Editing a nanobody against a calcineurin-like phosphoesterase domain protein

The target is a calcineurin-like phosphoesterase domain-containing protein from Sphingobacteriaceae.

Target sequence: MKKALFCGVFLLFAFGCNSDEYSPNQVFNRNTEKDVNAREITSLPQKPVGTPIKIVISGDTQRSYKEAIAFVNHVNTRSDIDFVILNGDISDFGLLSEFESILKIYNGLKVPFISIIGNHDLVANGRAIYERMFGPLNFTFNYAGVRFVCHDTNGREYNFNGTTPNLTWLKNNFKLNSETTHLVAISHVPPTDGDFDPALVNPYENLFNQTPGLIASIHSHRHGKLETHYQHGKGIPFLITNAIVNSAYTILNIKNGQINAEEINF

Starting nanobody, with both chains numbered sequentially from their first residue: QVKLEESGGGLVQAGGSLRLSCAASGSTSNIITMGWFRQAPGKEREFVADIILFRNFPYYADSVKGRFTIYRDNYKNTVYLQMNSLKPEDTAVYYCNAELRLTGKHYWGQGTQVTVSS

Predicted starting complex, target first:
Amino acid sequence: MKKALFCGVFLLFAFGCNSDEYSPNQVFNRNTEKDVNAREITSLPQKPVGTPIKIVISGDTQRSYKEAIAFVNHVNTRSDIDFVILNGDISDFGLLSEFESILKIYNGLKVPFISIIGNHDLVANGRAIYERMFGPLNFTFNYAGVRFVCHDTNGREYNFNGTTPNLTWLKNNFKLNSETTHLVAISHVPPTDGDFDPALVNPYENLFNQTPGLIASIHSHRHGKLETHYQHGKGIPFLITNAIVNSAYTILNIKNGQINAEEINF
Amino acid sequence: QVKLEESGGGLVQAGGSLRLSCAASGSTSNIITMGWFRQAPGKEREFVADIILFRNFPYYADSVKGRFTIYRDNYKNTVYLQMNSLKPEDTAVYYCNAELRLTGKHYWGQGTQVTVSS
């Protein structure tokens, strides 16, 4: 953990030539984007309840900026995508400069994108930066009759202290109403991974399989080909998607309470 | 359902400037991008610039980067193309384009002539 400091700098803000890497003042300015998830959710098109939904799930961009640009270009050639989920790890080290760089790329998407917190985004001061730029780590939104429940599963970053994922929050937000008929859960670290809080695996999966209307749980993090996990071989699917560094994303199709996933290489 | 009206074309000397306008009317709530294509005699229509309206995010063809600026009027369904440092090769009919969300359908204006004389 060494910092290289250059007086007379080429970094985002002027240095006082102190001991930190970019600057001890990696602070927001008036032009730094904020509340990005709220902005993108507000921009979602209106679709009637029950209309088929097609979304892109992508994850683990980190510093793969060439692949991210190619991803944006590839998705923009399609006319059938409702929105994109950036399912965690849009930074490598939780740095403001990384979040700004990736936003410059993803702002080129013609469809809305919504970001989920990943474990690399939580490094150092990354949580505070992410929350200001993107919004809450746990949040929901509705689209075409489906309630998306987006949440933090990055248990290792909290030293497996039993708080993350927040099962009470999940239970309170796994609710349907007259305008939502199905639930989809989205988070970064899957319950099968060693970075998930081991004490919470069983209660998390039990909650999901006992929740009426929940049709799938979507994850990323593992950088491998699309795979599906079932608790004890049954219940809802826990889908684990590939990574941008591998030039892959997943199209998720939701229709009539059924979910299908297809990995796309670009 | 969407009607696009261009204005602002004309004759200008090389090195000069013009500003094109495109006003959208009709069912405008589903427009995701508005922008400009151009077509010179004997050539295919080519992309010039567009803007993603809800993010105010512009994109430019390489041939016009640094010389052209696209921007919108927040109070009107209108986008502008400020064309600076014009060259004879910029001579073309400029067409406003709007792309609709979810269908990918494009609407086109009737075009406005830009002529850059040497």
């Amino acid at each position: 953990m060494k910092k290289a400091l250059f007086c007379g700098v080429f970094l985002l803000f002027a240095f006082g030539c102190n001991s930190d890497e970019y600057s001890p003042n990696q602070v927001f300015n008036r032009n730094t984007e904020k509340d990005v998830n709220a902005r993108e959710i507000t921009s979602l098109p209106q679709k009637p309840v029950g209309t088929p939904i097609k979304i892109v799930i992508s994850g683990d961009t980190q510093r793969s900026y060439k692949e991210a640009i190619a991803f944006v270009n590839h998705v923009n050639t399609r006319s059938d995508i409702d929105f994109v989920i950036l399912n965690g790890d849009i930074s490598d080290f939780g740095l403001l400069s990384e979040f700004e760089s990736i936003l410059k790329i993803y702002n080129g998407l013609k469809v809305p994108f919504i970001s989920i917190i990943g474990n690399h985004d939580l490094v150092a001061n990354g949580r505070a930066i992410y929350e200001r730029m993107f919004g809450p780590l746990n949040f929901t939104f509705n689209y075409a009759g489906v309630r998306f429940v987006c949440h933090d599963t990055n248990g290792r970053e909290y030293n497996f202290n039993g708080t993350t994922p927040n099962l009470t929050w999940l239970k309170n937000n796994f609710k349907l109403n007259s305008e939502t008929t199905h639930l989809v859960a989205i988070s970064h670290v899957p319950p099968t991974d060693g970075d998930f809080d081991p004490a919470l695996v069983n209660p998390y999966e039990n909650l999901f399989n006992q929740t009426p209307g929940l049709i799938a749980s979507i994850h990323s993090h593992r950088h491998g080909k699309l795979e599906t996990h079932y608790q004890h071989g049954k219940g809802i699917p826990f889908l684990i998607t590939n990574a941008i560094v591998n030039s892959a994303y997943t199209i998720l199709n939701i229709k009539n309470g059924q979910i299908n996933a297809e990995e796309i290489n670009f | 359902q969407v009607k696009l009206e261009e204005s602002g074309g004309g004759l200008v000397q090389a090195g000069g400037s013009l500003r094109l306008s495109c006003a959208a009317s009709g069912s405008t709530s589903n427009i995701i991008t508005m922008g400009w294509f151009r077509q010179a005699p004997g050539k295919e229509r080519e992309f010039v610039a567009d803007i993603i309206l809800f993010r105010n995010f512009p994109y430019y063809a390489d041939s016009v980067k640094g010389r052209f600026t696209i921007y919108r009027d927040n109070y009107k369904n209108t986008v502008y193309l400020q064309m600076n440092s014009l060259k004879p090769e910029d001579t073309a009919v400029y067409y406003c384009n709007a792309e609709l969300r979810l269908t990918g359908k494009h609407y086109w204006g009737q075009g406005t002539q830009v002529t850059v004389s040497s």

Every structure and binding outcome described here was computed, not measured, and would need experiments to confirm it.

The first variant made two swaps: F54L in CDR2 and L102F in CDR3. It was a better predicted binder than the starting design, so both swaps were kept. L54 held the same two target residues as F54 had, S43 and P112. F102 still packed against the target's P45 and D82 but lost L102's contact with K47, while its backbone gained a hydrogen bond with the backbone of S79. Nearby, the binder's Y59 now reached the target's G108. The added contacts may have helped, but the two swaps were never separated.

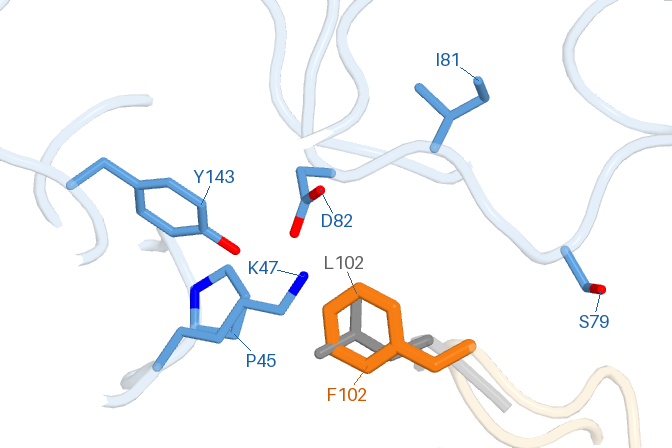
Close-up of L102F, with the old side chain in gray, the new one in orange and the target's residues, including P45, S79 and D82, in blue. Dashes in these pictures mark polar contacts in a single prediction; the text follows the consensus of the predictions, so the two can differ.

Next came Y59F in CDR2 together with R101F in CDR3. The predicted effect was strongly negative, and the running best stayed as it was. Y59 had packed on the target's G108 and hydrogen-bonded to its backbone; R101 had rested against P45. In the variant the whole nanobody docked differently, with F59 against the target's R30 and E33, and F101 against I69, V72 and I105. Both swaps traded a polar group for a purely greasy ring, which probably favored a different patch of the surface.

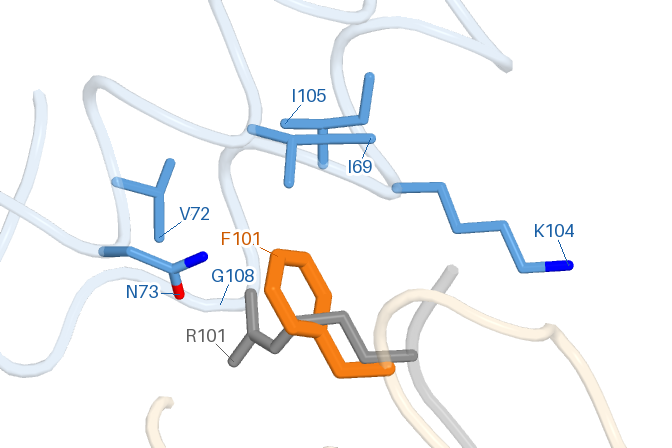
Close-up of R101F, with the old binder laid onto the new pose, near the target's I69, V72 and I105.

The third variant carried one swap, I32V in CDR1. It scored above the running best and replaced it. I32 had packed on the target's K110, and the slightly smaller V32 did the same. Both side chains are greasy and branched, so the contact survived, but the listed contacts don't show why valine came out ahead.

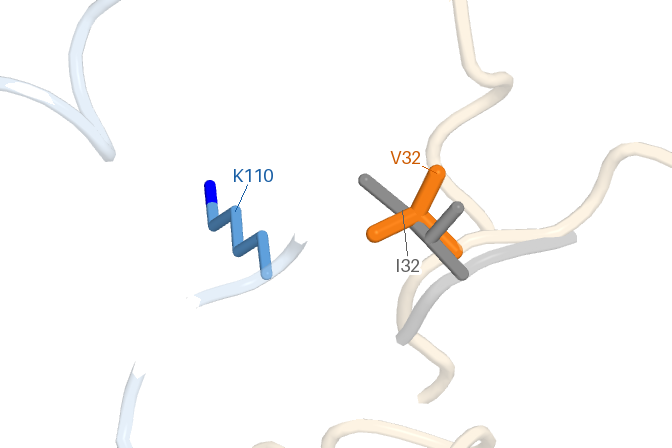
Close-up of I32V beside the target's K110.

I52D in CDR2 was then paired with R101W in CDR3. This variant fell far behind in the prediction and was dropped. I52 had packed on the target's G108 and K110, and R101 on P45. With both changed, the model could not settle on a reliable way of docking, so there are no new contacts to compare. An aspartate could in principle pair with K110, but it also gives up the greasy surface of isoleucine, and that loss may have mattered more.

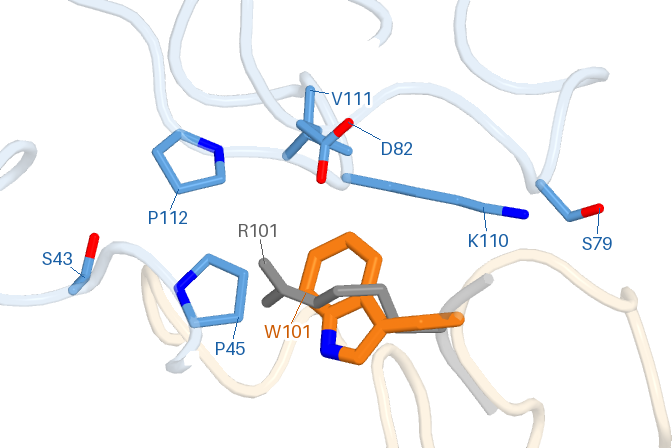
Close-up of R101W, with the variant laid onto the earlier design's pose, near the target's P45, S79 and K110.

Two neighbors in CDR3 changed next: L100E and F102P. Predicted affinity rose, and both swaps were carried forward. Position 100 had no steady contact with the target before or after. P102 kept F102's contacts with P45 and D82, swapped K47 for D80, and lost the backbone hydrogen bond with S79. Around it, the binder's N30 now packed on P45 and hydrogen-bonded to the backbone of Q46, while R101 left P45 and hydrogen-bonded to the backbone of N76. L54 let go of P112. A plausible reading is that the smaller proline left room for its neighbors to resettle, though E100 may have contributed too.

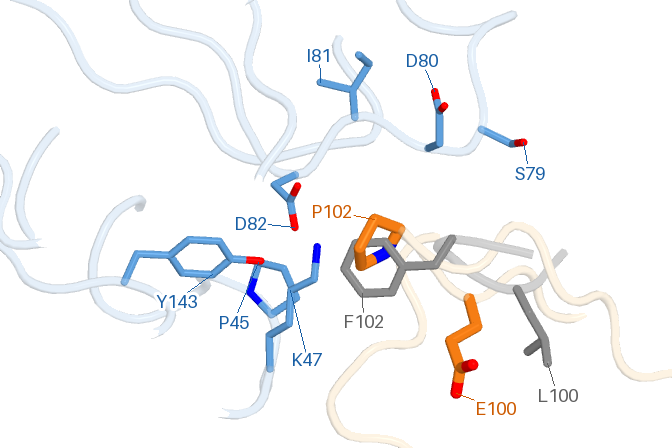
Close-up of F102P and L100E near the target's P45, K47, S79, D80 and D82.

Another CDR3 pair followed, P102W and T103S. The variant scored below the running best, which kept P102 and T103. W102 had plenty to touch: it packed on the target's P45, K47 and D80, and its backbone hydrogen-bonded to S79. Position 103 made only slight contact with S79 either way. The losses came elsewhere, as N30 gave up P45 and Q46, and V32 gave up K110. The bulk of tryptophan may have pushed the loop away from the arrangement that supported those contacts.

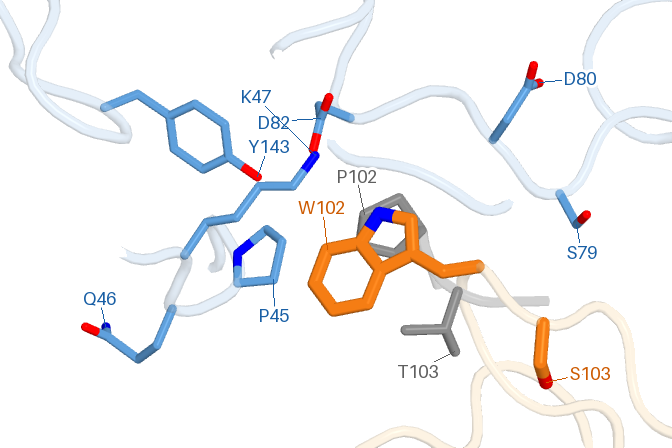
Close-up of P102W and T103S near the target's P45, K47, S79 and D80.

The next variant combined E99T and R101H, again in CDR3. It was a far poorer predicted binder, and neither swap was kept. E99 had formed a salt bridge with the target's K110; T99 made no steady contact. R101 had hydrogen-bonded to the backbones of N76 and R78 and packed on S79, K110 and V111. H101 instead bonded to the backbones of I81 and D82 and packed on P45, D82 and V111. The binder's D50 did pick up a salt bridge with K110, yet the prediction still dropped sharply. Losing the negative charge at 99 is one likely cause, but R101H can't be ruled out.

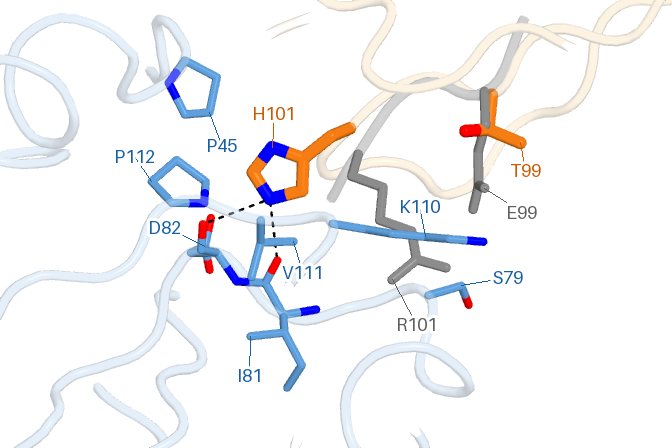
Close-up of R101H and E99T near the target's P45, I81, D82, K110 and V111.

R55L, in CDR2, was tested alone. Predicted affinity fell steeply, and R55 stayed. That arginine had been the busiest residue in the interface: a salt bridge with the target's E40, hydrogen bonds to the backbones of N107, L109 and V111, and packing on R39, N107 and F113, despite the like charge of R39. The model found no dependable pose for the leucine variant. Leucine is similar in length but has neither charge nor hydrogen-bonding groups, so it could replace little beyond the packing.

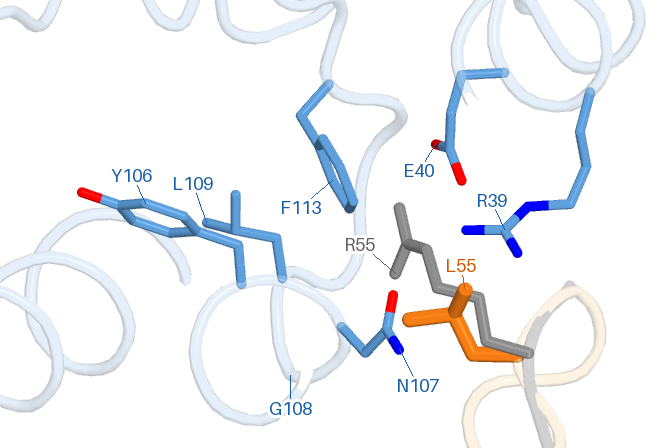
Close-up of R55L, with the variant laid onto the earlier design's pose, near the target's R39, E40, N107, L109 and F113.

T33Y in CDR1 and I52T in CDR2 were made together. The variant landed well behind the running best and was set aside. T33 had packed on the target's K110, and I52 on G108 and K110. No trustworthy pose came back, so the new contacts are unknown. One swap added bulk and the other removed greasy surface, both close to K110, and either could have disturbed that spot.

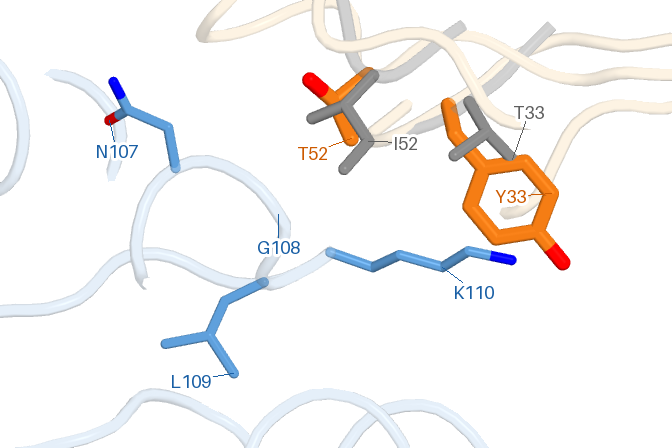
Close-up of I52T and T33Y near the target's N107, G108, L109 and K110.

F57Y, in CDR2, was another single swap. The prediction was essentially unchanged, and F57 remained. Y57 kept F57's packing on the target's N107 and G108 and added a hydrogen bond to the backbone of K104. The ring did the same job in both versions, and the extra hydroxyl brought no visible net gain, perhaps because it had to give up water to make its bond.

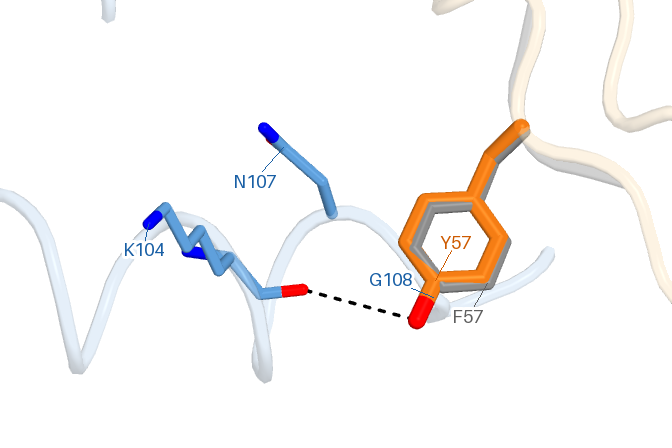
Close-up of F57Y near the target's K104, N107 and G108.

T33Y returned, this time with P102S in CDR3. The predicted effect was strongly negative, and both original residues stayed. T33 had packed on the target's K110, and P102 on P45, D80 and D82. Here the nanobody moved to a different pose, where Y33 packed on the target's R30 and K104 and hydrogen-bonded to E33 and N107, while S102 touched I69. Tyrosine's large, polar ring may have found more to hold in the new location, but the pair can't be untangled.

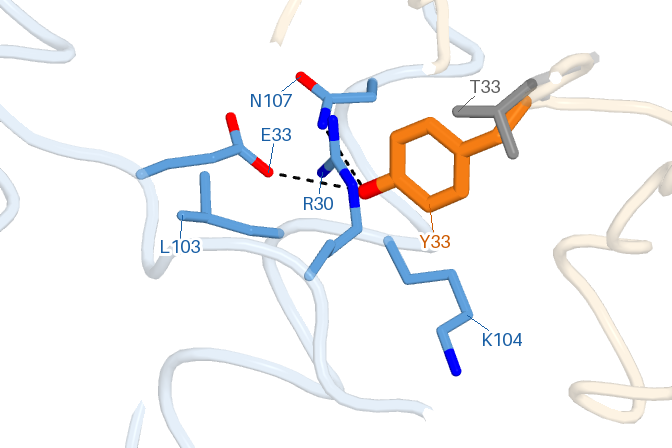
Close-up of T33Y, with the old binder laid onto the new pose, near the target's R30, E33, K104 and N107.

N30T in CDR1 was joined by I52V in CDR2. This was a poorer predicted binder than the running best, so N30 and I52 were retained. N30 had packed on the target's P45 and Q46 and hydrogen-bonded to the backbone of Q46; T30 made no steady contact. V52 still packed on K110 but lost G108, and P102 lost P45. Threonine is shorter than asparagine and lacks its amide, which fits the loss at Q46, though I52V may share the blame.

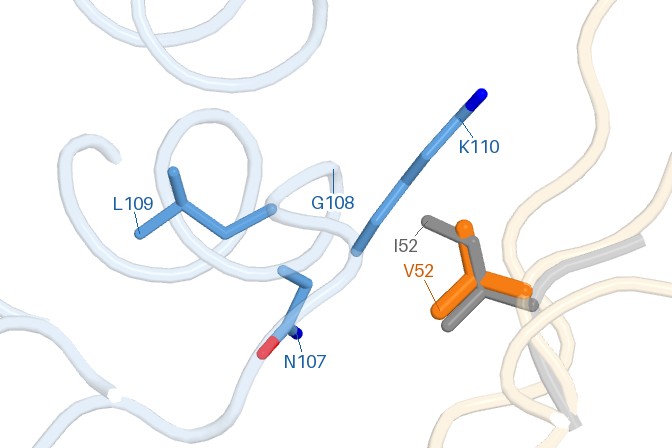
Close-up of I52V near the target's G108 and K110.

R55 was tested alone again, as R55Y. The variant came out far behind in the prediction, and arginine stayed. The contacts at stake were the same: E40, the backbones of N107, L109 and V111, and packing on R39, N107 and F113. Again, no pose could be relied on. Tyrosine offers a ring and a hydroxyl but no positive charge to pair with E40.

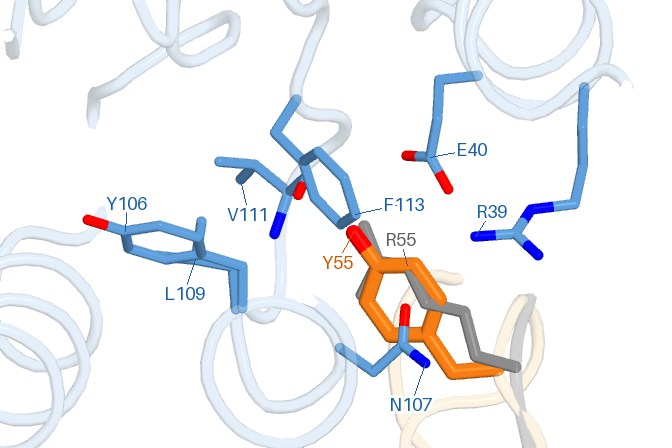
Close-up of R55Y, with the variant laid onto the earlier design's pose, near the target's R39, E40, N107 and F113.

L54M and R55Q, side by side in CDR2, came next. Predicted affinity fell by a wide margin, and neither was adopted. L54 had packed on the target's S43, and R55 held its usual network. The model gave no convincing pose. Glutamine can hydrogen-bond but is uncharged, so the salt bridge with E40 could not form; L54M may also have played a part.

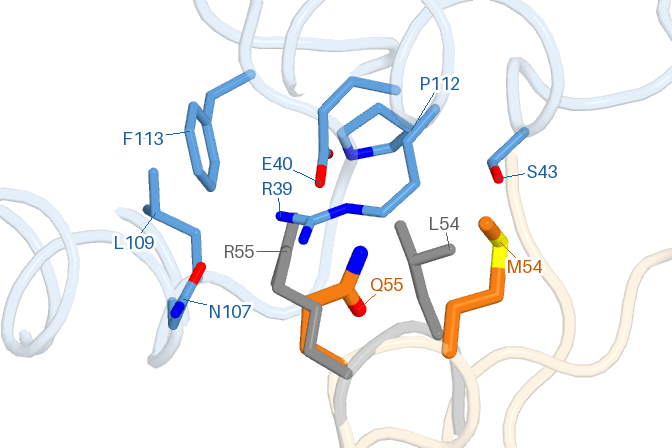
Close-up of R55Q and L54M, with the variant laid onto the earlier design's pose, near the target's R39, E40, S43 and N107.

Then F57I in CDR2 was paired with R101Y in CDR3. The variant scored far below the running best, which was left unchanged. F57 had packed on the target's N107 and G108, and R101 had bonded to the backbones of N76 and R78 while packing on S79, K110 and V111. Once more the docking was too uncertain to read. The pair removed an aromatic ring from one position and a long charged chain from the other, and nothing shows which mattered more.

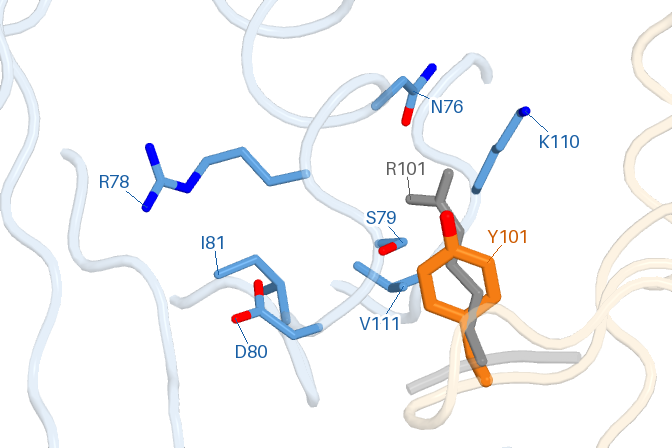
Close-up of R101Y, with the variant laid onto the earlier design's pose, near the target's N76, R78, S79, K110 and V111.

The overall best was therefore the variant that introduced L100E and F102P. It differs from the starting nanobody by I32V, F54L, L100E and L102P, and was predicted to bind far better.

Best design: QVKLEESGGGLVQAGGSLRLSCAASGSTSNIVTMGWFRQAPGKEREFVADIILLRNFPYYADSVKGRFTIYRDNYKNTVYLQMNSLKPEDTAVYYCNAEERPTGKHYWGQGTQVTVSS

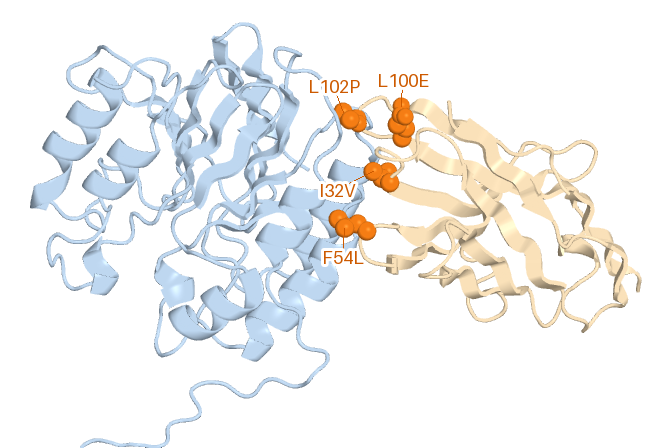
The whole final complex, with the target in pale blue, the binder in pale orange and the side chains that differ from the start as orange spheres.

What does this target want from a binder? The clearest answer is an arginine at 55, facing E40 and the backbones of N107, L109 and V111. Leucine and tyrosine each failed there alone, and glutamine failed alongside L54M, so the predictions favor keeping both the charge and the hydrogen bonds.

Around the target's K110 and G108, they favor compact, greasy side chains: valine at 32 and isoleucine at 52. Aspartate, threonine and valine at 52 all lost ground, though always with a partner swap. Tyrosine at 33 fared badly twice, also in pairs, so a small residue looks safer there. An aromatic ring suits 57, where phenylalanine and tyrosine were equivalent. Y59 and E99 are best kept for their contacts with G108 and K110, on evidence that is only suggestive.

Near P45 and D82, proline at 102 came out ahead of phenylalanine when it arrived with L100E, while tryptophan and serine did worse in their own pairs. N30 appears useful beside it, through Q46. At 101, phenylalanine, tryptophan, histidine and tyrosine all sat in variants that fell far behind, so arginine is the favored choice, with the caveat that none was tested alone. The main things to avoid are losing the charge at 55 and adding bulk at 33 or 102.